# Design review: a minibinder against RadC

The target was the bacterial DNA repair protein RadC, possibly a single domain of it.

Target sequence: METSHQETETTDLLNRYRNTRCKVCLIRENDPLPLIRINSPEKVYRLVKDELASSDRETMLSIMLDTGLHLIGIETVAIGSLNVCGSTASEIFKSAILTNAACIILAHNHPSGNLEPSSEDVAFTNNLIKCGKLLGIRVHDHLIVSSKGFMSMDEHGLINL

Starting binder: NIEEEFNELRDKFLDRLIEFVYEEDDDVDDEEVEELYESATEIFKEIKTIAKNDESLKKQIEKIKKFLDKLEKVIQ

Computed backbone of the complex, before any changes:
Amino acid sequence: METSHQETETTDLLNRYRNTRCKVCLIRENDPLPLIRINSPEKVYRLVKDELASSDRETMLSIMLDTGLHLIGIETVAIGSLNVCGSTASEIFKSAILTNAACIILAHNHPSGNLEPSSEDVAFTNNLIKCGKLLGIRVHDHLIVSSKGFMSMDEHGLINL
Amino acid sequence: NIEEEFNELRDKFLDRLIEFVYEEDDDVDDEEVEELYESATEIFKEIKTIAKNDESLKKQIEKIKKFLDKLEKVIQ
């Protein structure tokens, strides 16, 4: 079911979910959207690259998925200096619970375009994974994104799933 | 609005749970957490009574029950 027009539909859905720099993650139950299955980091990259690669500031997105890995919602969780602490983690999980997500994927950019994760990025992600185990909401991966590609923390063995 | 009250209790619980993780303390045996669970259970009981014959509230009830099941696992 994956075709080139699937990529266009993914971009359109991202634009629909992003209406503020605060929170965009609600999915209306009586306004169903086509199911978009996010089953690879390449699909995550295509979903978010236009927003993240063009951003002058560090921006973190939380991508919420159901048990079939279908997109439920996307939330902008931080802009500017990322506050990778408990309040950011709380916002991420509040949204995931509200949307009834089975799992989440994180993605952010570095304004320099550097794909190397900081030690803080990795530590934050591992703390989220620990919170997710307690809450029954898996943290699947964390991507760093640029115009030229992405870096997946899971593929590089940086996180303890 | 009773849904807003439940959302506020949920948010307080999440803040407290995440604080435990960041302090590297997995023990959530805390009087505040137990009080939040009891309050959320009481609100759920009221919502179920109101929504007994209202199909539009069934999905909200399912979300609340799923959250309460998660809460119970954490405090046990």

All structures and binding effects described here were computed, and none was measured.

## Round 1: Asp11 to Trp, Ile18 to Ser

The predicted outcome of mutating Asp11 to Trp and Ile18 to Ser, in the binder's first helix, was a loss of binding. Neither this variant nor the starting binder could be placed reliably on the target, so contacts offered no explanation. The starting binder remained the reference, the best design so far.

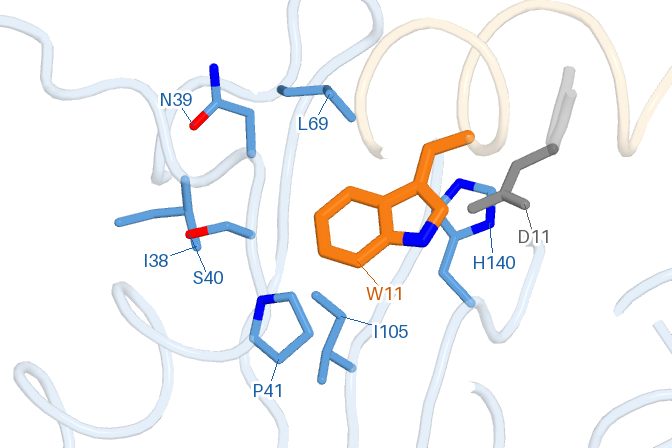
Binder Asp11 to Trp near target Ile38, Pro41 and Leu69, with the old binder overlaid on the new pose (old side chain gray, new orange, target residues blue). Dashes in these pictures mark polar contacts in a single prediction; the text follows the consensus of the predictions, so the two can differ.

## Round 2: Leu17 to Arg, Tyr22 to Leu, Phe67 to Val

Leu17 to Arg and Tyr22 to Leu in the first helix, with Phe67 to Val in the third, rendered the binder less sticky in the prediction. The set traded a hydrophobic side chain for a charge and removed aromatic rings, but the pose remained too uncertain to assign a cause. It was dropped.

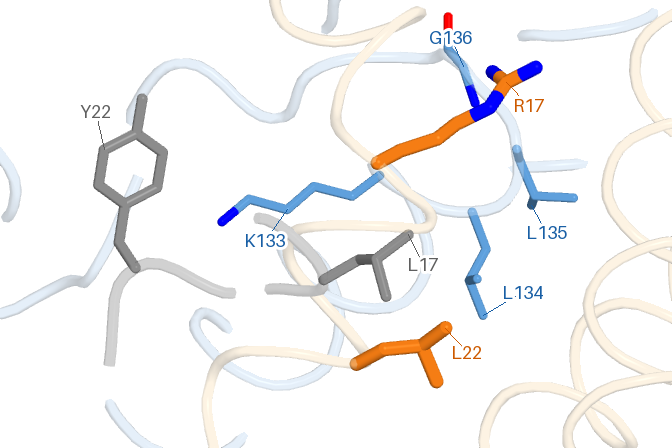
Binder Tyr22 to Leu and Leu17 to Arg near target Lys133 to Gly136, with the old binder overlaid on the new pose.

## Round 3: Ile18 to Tyr, Lys59 to Arg

With Ile18 to Tyr in the first helix and Lys59 to Arg in the third, predicted affinity decreased relative to the reference. The former added bulk and the latter preserved charge. No dependable contacts emerged, and neither mutation was kept.

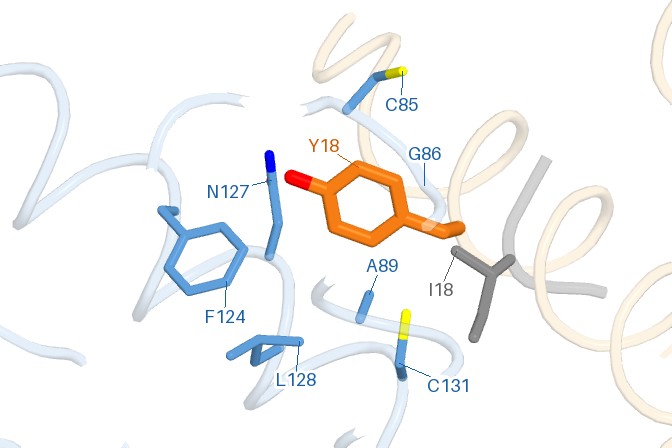
Binder Ile18 to Tyr beside target Gly86, Ala89, Phe124 and Cys131.

## Round 4: Arg10 to Glu, Asp15 to Tyr

The result of Arg10 to Glu and Asp15 to Tyr was a computed loss of binding. Both altered charges on the first helix, but without a settled pose neither could be tied to a target partner. The reference stood.

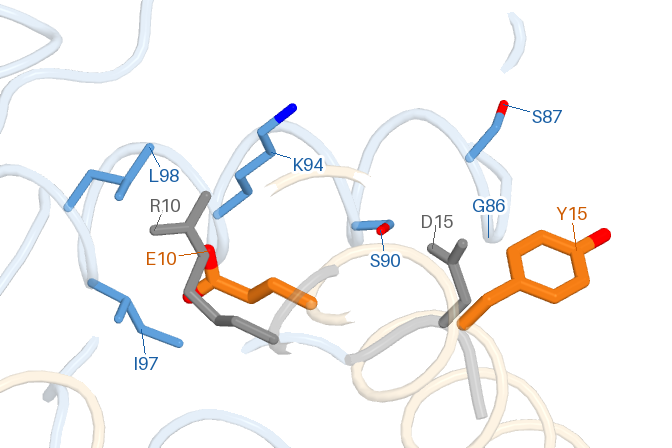
Binder Asp15 to Tyr and Arg10 to Glu near target Ser90, Lys94 and Ile97.

## Round 5: Asp11 to Ala

Asp11 to Ala left the binder less sticky toward the target in the model. Removing the carboxylate was the only change, although the still unresolved pose could not show why it mattered. Asp11 stayed.

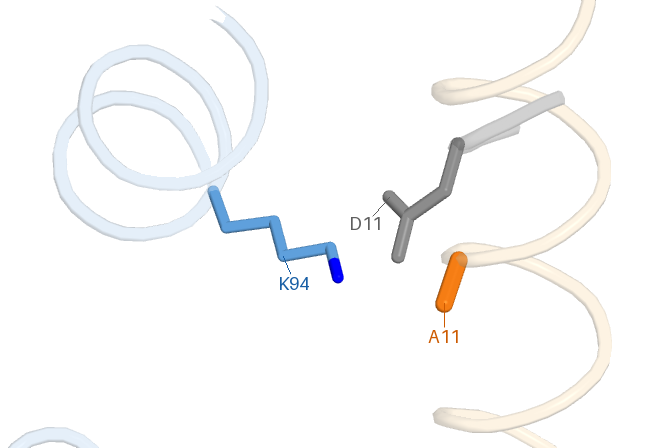
Binder Asp11 to Ala near target Lys94, with the old binder overlaid on the new pose.

## Round 6: Val28 to Ala, Phe67 to Trp

With Val28 to Ala in a loop and Phe67 to Trp in the third helix, predicted affinity increased, and the variant became the reference.

A well-defined pose appeared. Trp67 lay against target Ile97 and Leu135 and hydrogen-bonded to the Leu135 backbone, while Ala28 made no lasting contact. Tryptophan offers a broad hydrophobic face and a ring NH that phenylalanine lacks, so it plausibly anchored the binder, though it was never tested alone.

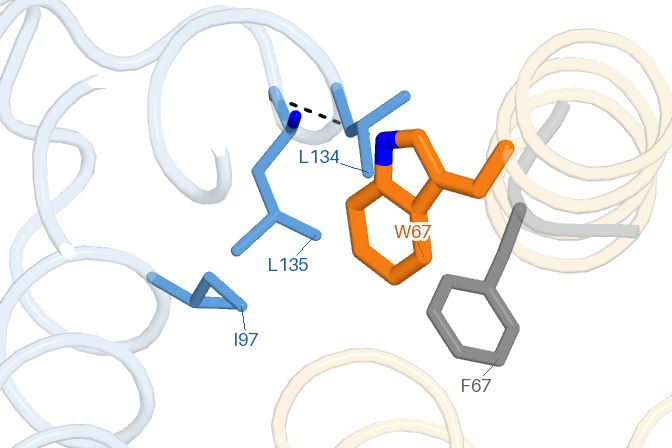
Binder Phe67 to Trp beside target Ile97, Leu134 and Leu135, with the old binder overlaid on the new pose.

## Round 7: Leu14 to Tyr, Ile18 to Ser

The predicted outcome of Leu14 to Tyr and Ile18 to Ser was a large loss of binding, and both were discarded.

In the reference, Leu14 rested on target Lys94, Ile97 and Leu135, and Ile18 covered target Gly86, Ala89, Ser90, Phe93 and Cys131. The variant had no reliable pose. Tyrosine may have crowded the first site, or small, polar serine may have left the second poorly covered.

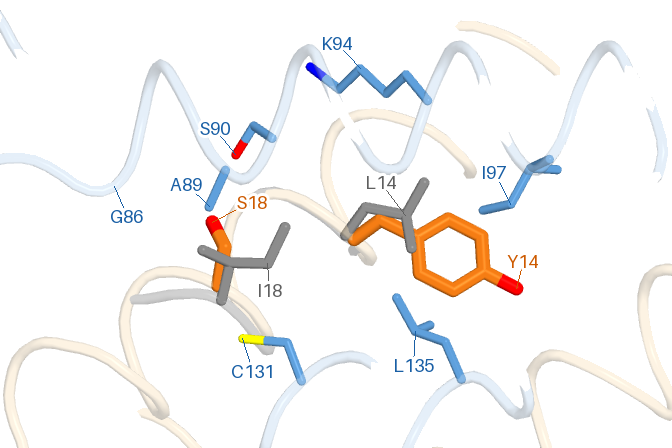
Binder Ile18 to Ser and Leu14 to Tyr, overlaid on the earlier pose near target Ala89, Lys94, Ile97 and Cys131.

## Round 8: Asp11 to Trp, Ile18 to Tyr

Asp11 to Trp with Ile18 to Tyr rendered the binder far less sticky in the prediction, and the reference was retained.

Asp11 had lain against target Lys94, and Ile18 against the patch around target Gly86 and Ala89. With large rings at both positions, the pose became uncertain. Such small target residues let a partner helix approach closely, probably leaving little room for tyrosine, although Trp11 could also have contributed.

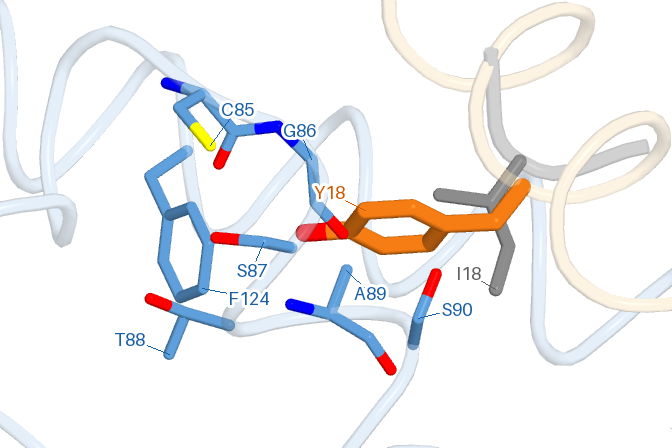
Binder Ile18 to Tyr, overlaid on the earlier pose near target Gly86, Ala89 and Ser90.

## Round 9: Tyr22 to Asn, Asp25 to Gly

With Tyr22 to Asn and Asp25 to Gly, late in the first helix, computed affinity decreased, and neither was carried forward.

Tyr22 had covered target Gly86, Ala89, Phe124, Asn127 and Cys131 and hydrogen-bonded to the Phe124 backbone. Asn22 only grazed target Asn127 and Cys131. Asp25 had formed a hydrogen bond with target Asn127 and a salt bridge with target Lys130, whereas Gly25 merely brushed that lysine.

The pose shifted, separating binder Leu14 from target Leu135 and binder Ile18 from target Gly86. Shrinking these side chains apparently unseated more than their own end of the helix.

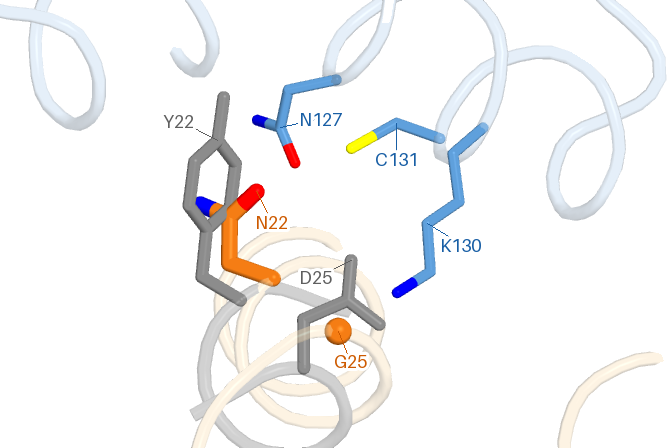
Binder Tyr22 to Asn and Asp25 to Gly near target Asn127, Lys130 and Cys131, with the old binder overlaid on the new pose.

## Round 10: Asp11 to Asn, Val33 to Leu

The result of Asp11 to Asn and Val33 to Leu was a predicted gain in binding, and both entered the reference.

Asn11 leaned on target Lys94 as aspartate had, suggesting that this contact needed no negative charge. Position 33, in the binder's second helix, made no persistent target contact before or after. Elsewhere, binder Arg10 gained packing against target Ile97, and binder Tyr22 lost its hydrogen bond to the target Phe124 backbone. These shifts did not clearly explain the gain.

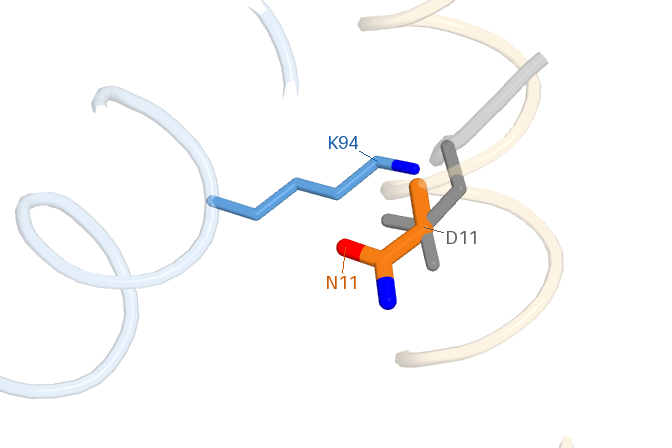
Binder Asp11 to Asn beside target Lys94.

## Round 11: Tyr22 to Phe

Tyr22 to Phe made the binder much stickier in the model and was adopted into the reference.

Both rings contacted target Cys85, Gly86, Ala89 and Asn127, but phenylalanine packed against target Phe124 in place of Cys131. The gain came even though binder Lys70 lost a hydrogen bond to the target Leu134 backbone. Tyrosine's hydroxyl had already lost its apparent partner, so removing it probably avoided burying an unpaired polar group and let the ring settle against the target's phenylalanine.

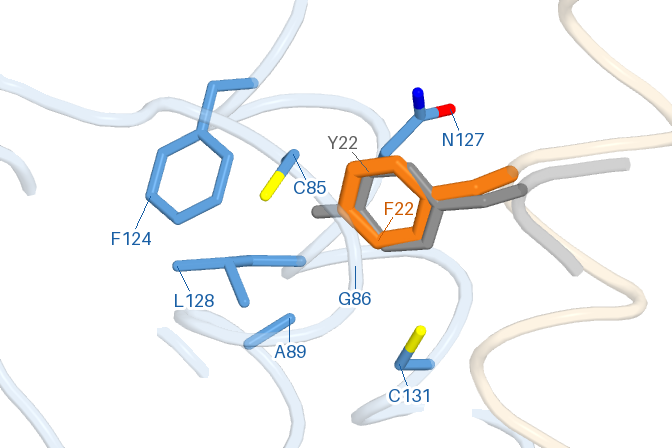
Binder Tyr22 to Phe among target Cys85, Gly86, Ala89, Phe124 and Asn127.

## Round 12: Leu14 to Ile, Ile18 to Val, Lys63 to Arg

With Leu14 to Ile, Ile18 to Val and Lys63 to Arg, predicted affinity increased, giving a new reference.

Ile14 kept target Lys94 and Ile97 but released Leu135. Val18 kept target Gly86, Ala89 and Cys131 but gave up Ser90 and Phe93. In the third helix, where Lys63 had made no consistent contact, Arg63 lightly touched target Ile97, Asn100, Ala101, Leu135 and Ile137. Compact side chains may have seated the first helix better, or arginine's reach may have helped; the round could not separate these effects.

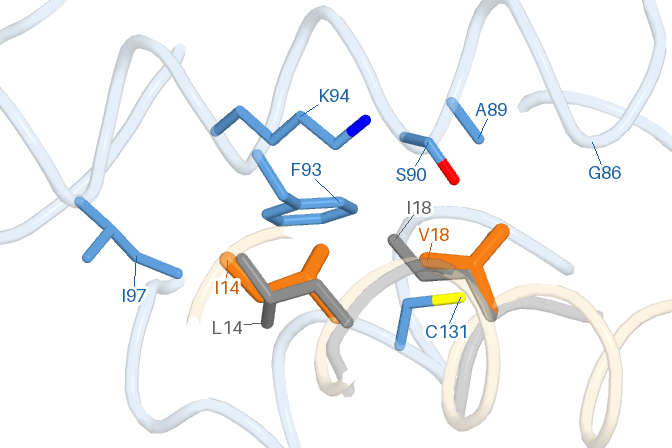
Binder Ile18 to Val and Leu14 to Ile near target Ala89, Phe93, Lys94 and Ile97.

## Round 13: Asp15 to His, Phe22 to Tyr

The computed outcome of Asp15 to His and Phe22 to Tyr was a loss of binding, so the reference held.

His15 preserved aspartate's hydrogen bond to target Ser90 and packed against that residue, but forfeited the salt bridge to target Lys94. Tyr22 lost contact with target Cys85 and Phe124, while binder Leu17 picked up target Cys131. Round 11 made the restored hydroxyl a likely culprit, and the missing charge pair may have added to the cost.

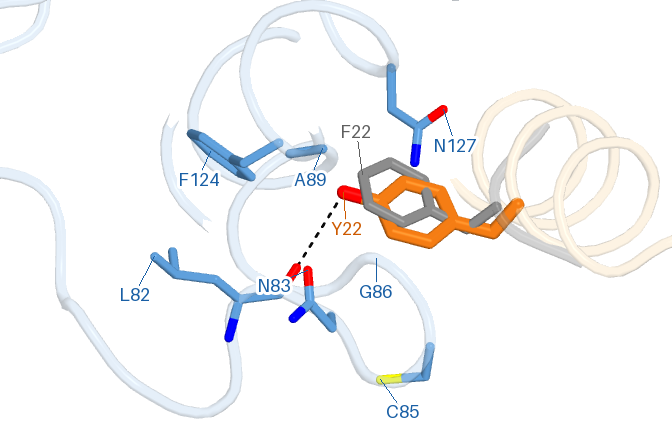
Binder Phe22 to Tyr near target Cys85, Gly86, Ala89 and Phe124.

## Round 14: Asp15 to Gln, Leu17 to Lys, Phe22 to Val

Asp15 to Gln, Leu17 to Lys and Phe22 to Val rendered the binder far less sticky in the prediction, and none was kept.

The variant could not be placed with confidence. Glutamine lacked the charge that had paired with target Lys94, lysine brought a charge where Leu17 had met target Leu134 and Leu135, and valine was probably too short to reach target Phe124. Any of these could have undermined the interface.

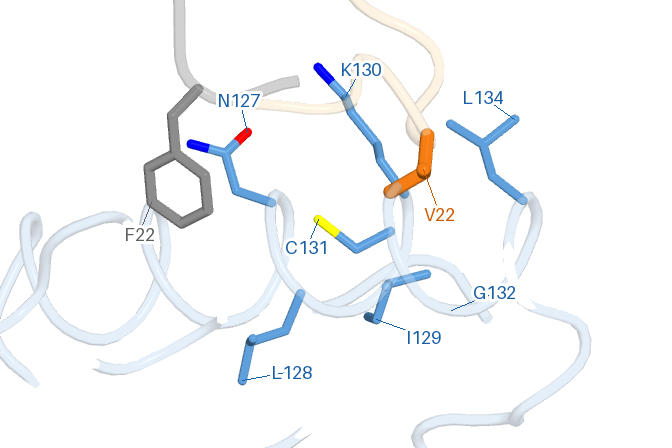
Binder Phe22 to Val, overlaid on the earlier pose near target Asn127, Leu128 and Cys131.

## Round 15: Ile14 to Arg, Leu17 to Ile, Val18 to Trp

With Ile14 to Arg, Leu17 to Ile and Val18 to Trp, predicted affinity fell sharply, leaving the reference unchanged.

Again no trustworthy pose remained. Arginine put a positive charge where Ile14 had touched target Lys94 and Ile97, and tryptophan likely overfilled Val18's site against target Gly86, Ala89 and Cys131. Ile17 was a milder replacement for the leucine on target Leu134 and Leu135, but its effect could not be isolated.

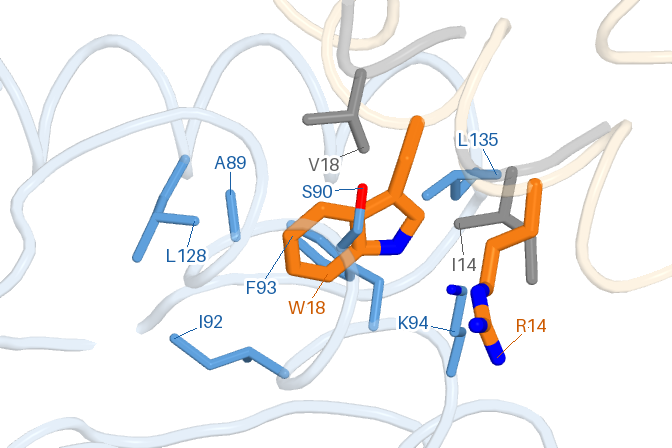
Binder Val18 to Trp and Ile14 to Arg, overlaid on the earlier pose near target Ala89, Phe93 and Lys94.

## Round 16: Ile14 to Val

The result of Ile14 to Val was no real change in predicted binding, and Ile14 was retained. Isoleucine had packed against target Lys94 and Ile97, whereas valine only skimmed these and target Ser90 and Phe93. The site seemed to tolerate a smaller aliphatic side chain.

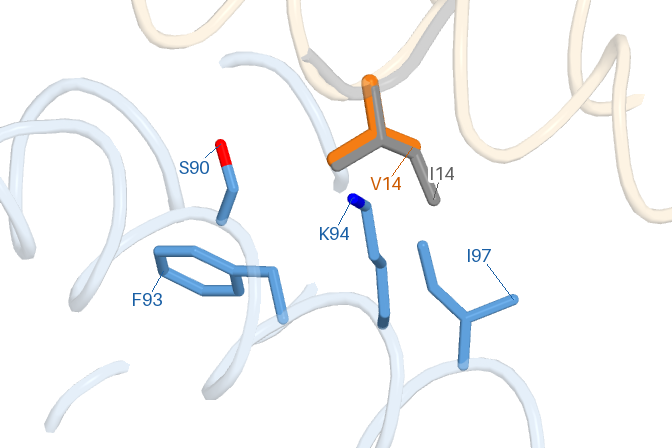
Binder Ile14 to Val near target Ser90, Phe93, Lys94 and Ile97.

## The resulting design

The best design came from round 12, with a confidently modelled interface and far stronger predicted binding than the start. It carried Asn11, Ile14, Val18, Phe22, Ala28, Leu33, Arg63 and Trp67.

Final binder: NIEEEFNELRNKFIDRLVEFVFEEDDDADDEELEELYESATEIFKEIKTIAKNDESLKKQIERIKKWLDKLEKVIQ

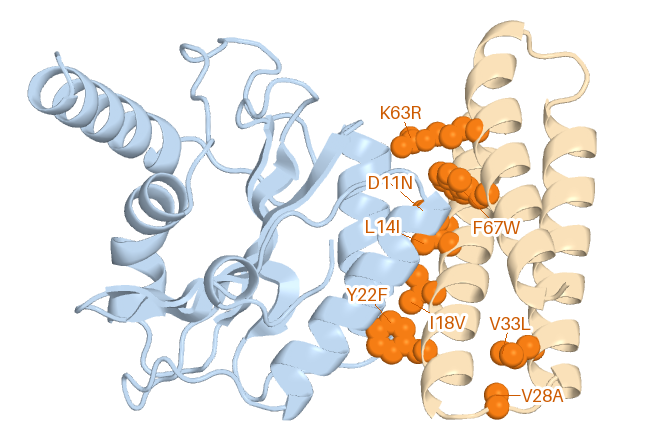
The final complex, with the target pale blue, the binder pale orange and side chains differing from the start as orange spheres.

## What the predictions favor against RadC

The predictions favor a binder helix with a hydrophobic face graded in size. Compact aliphatic side chains suited position 14, against target Lys94 and Ile97, and position 18, against target Gly86, Ala89 and Cys131. Binder Leu17 covered target Leu134 and Leu135, and binder Val21 met target Asn127, Lys130 and Cys131. The best-isolated preference was phenylalanine over tyrosine at binder position 22, beside target Phe124. From the third helix, Trp67 added packing and a backbone hydrogen bond at target Leu135.

Polar binder residues lined this core: Arg10 on target Ile97, Asn11 on target Lys94, Asp15 with target Ser90 and Lys94, Asp25 with target Asn127, and Lys70 with target Leu134 and the Lys133 backbone.

The predictions argue against large rings at binder positions 14 and 18, serine at 18, positive charge at 14 or 17, smaller side chains at 22, and replacing Asp15 or Asp25. Those warnings came from combined mutations, so each is less certain than the preference for Phe22.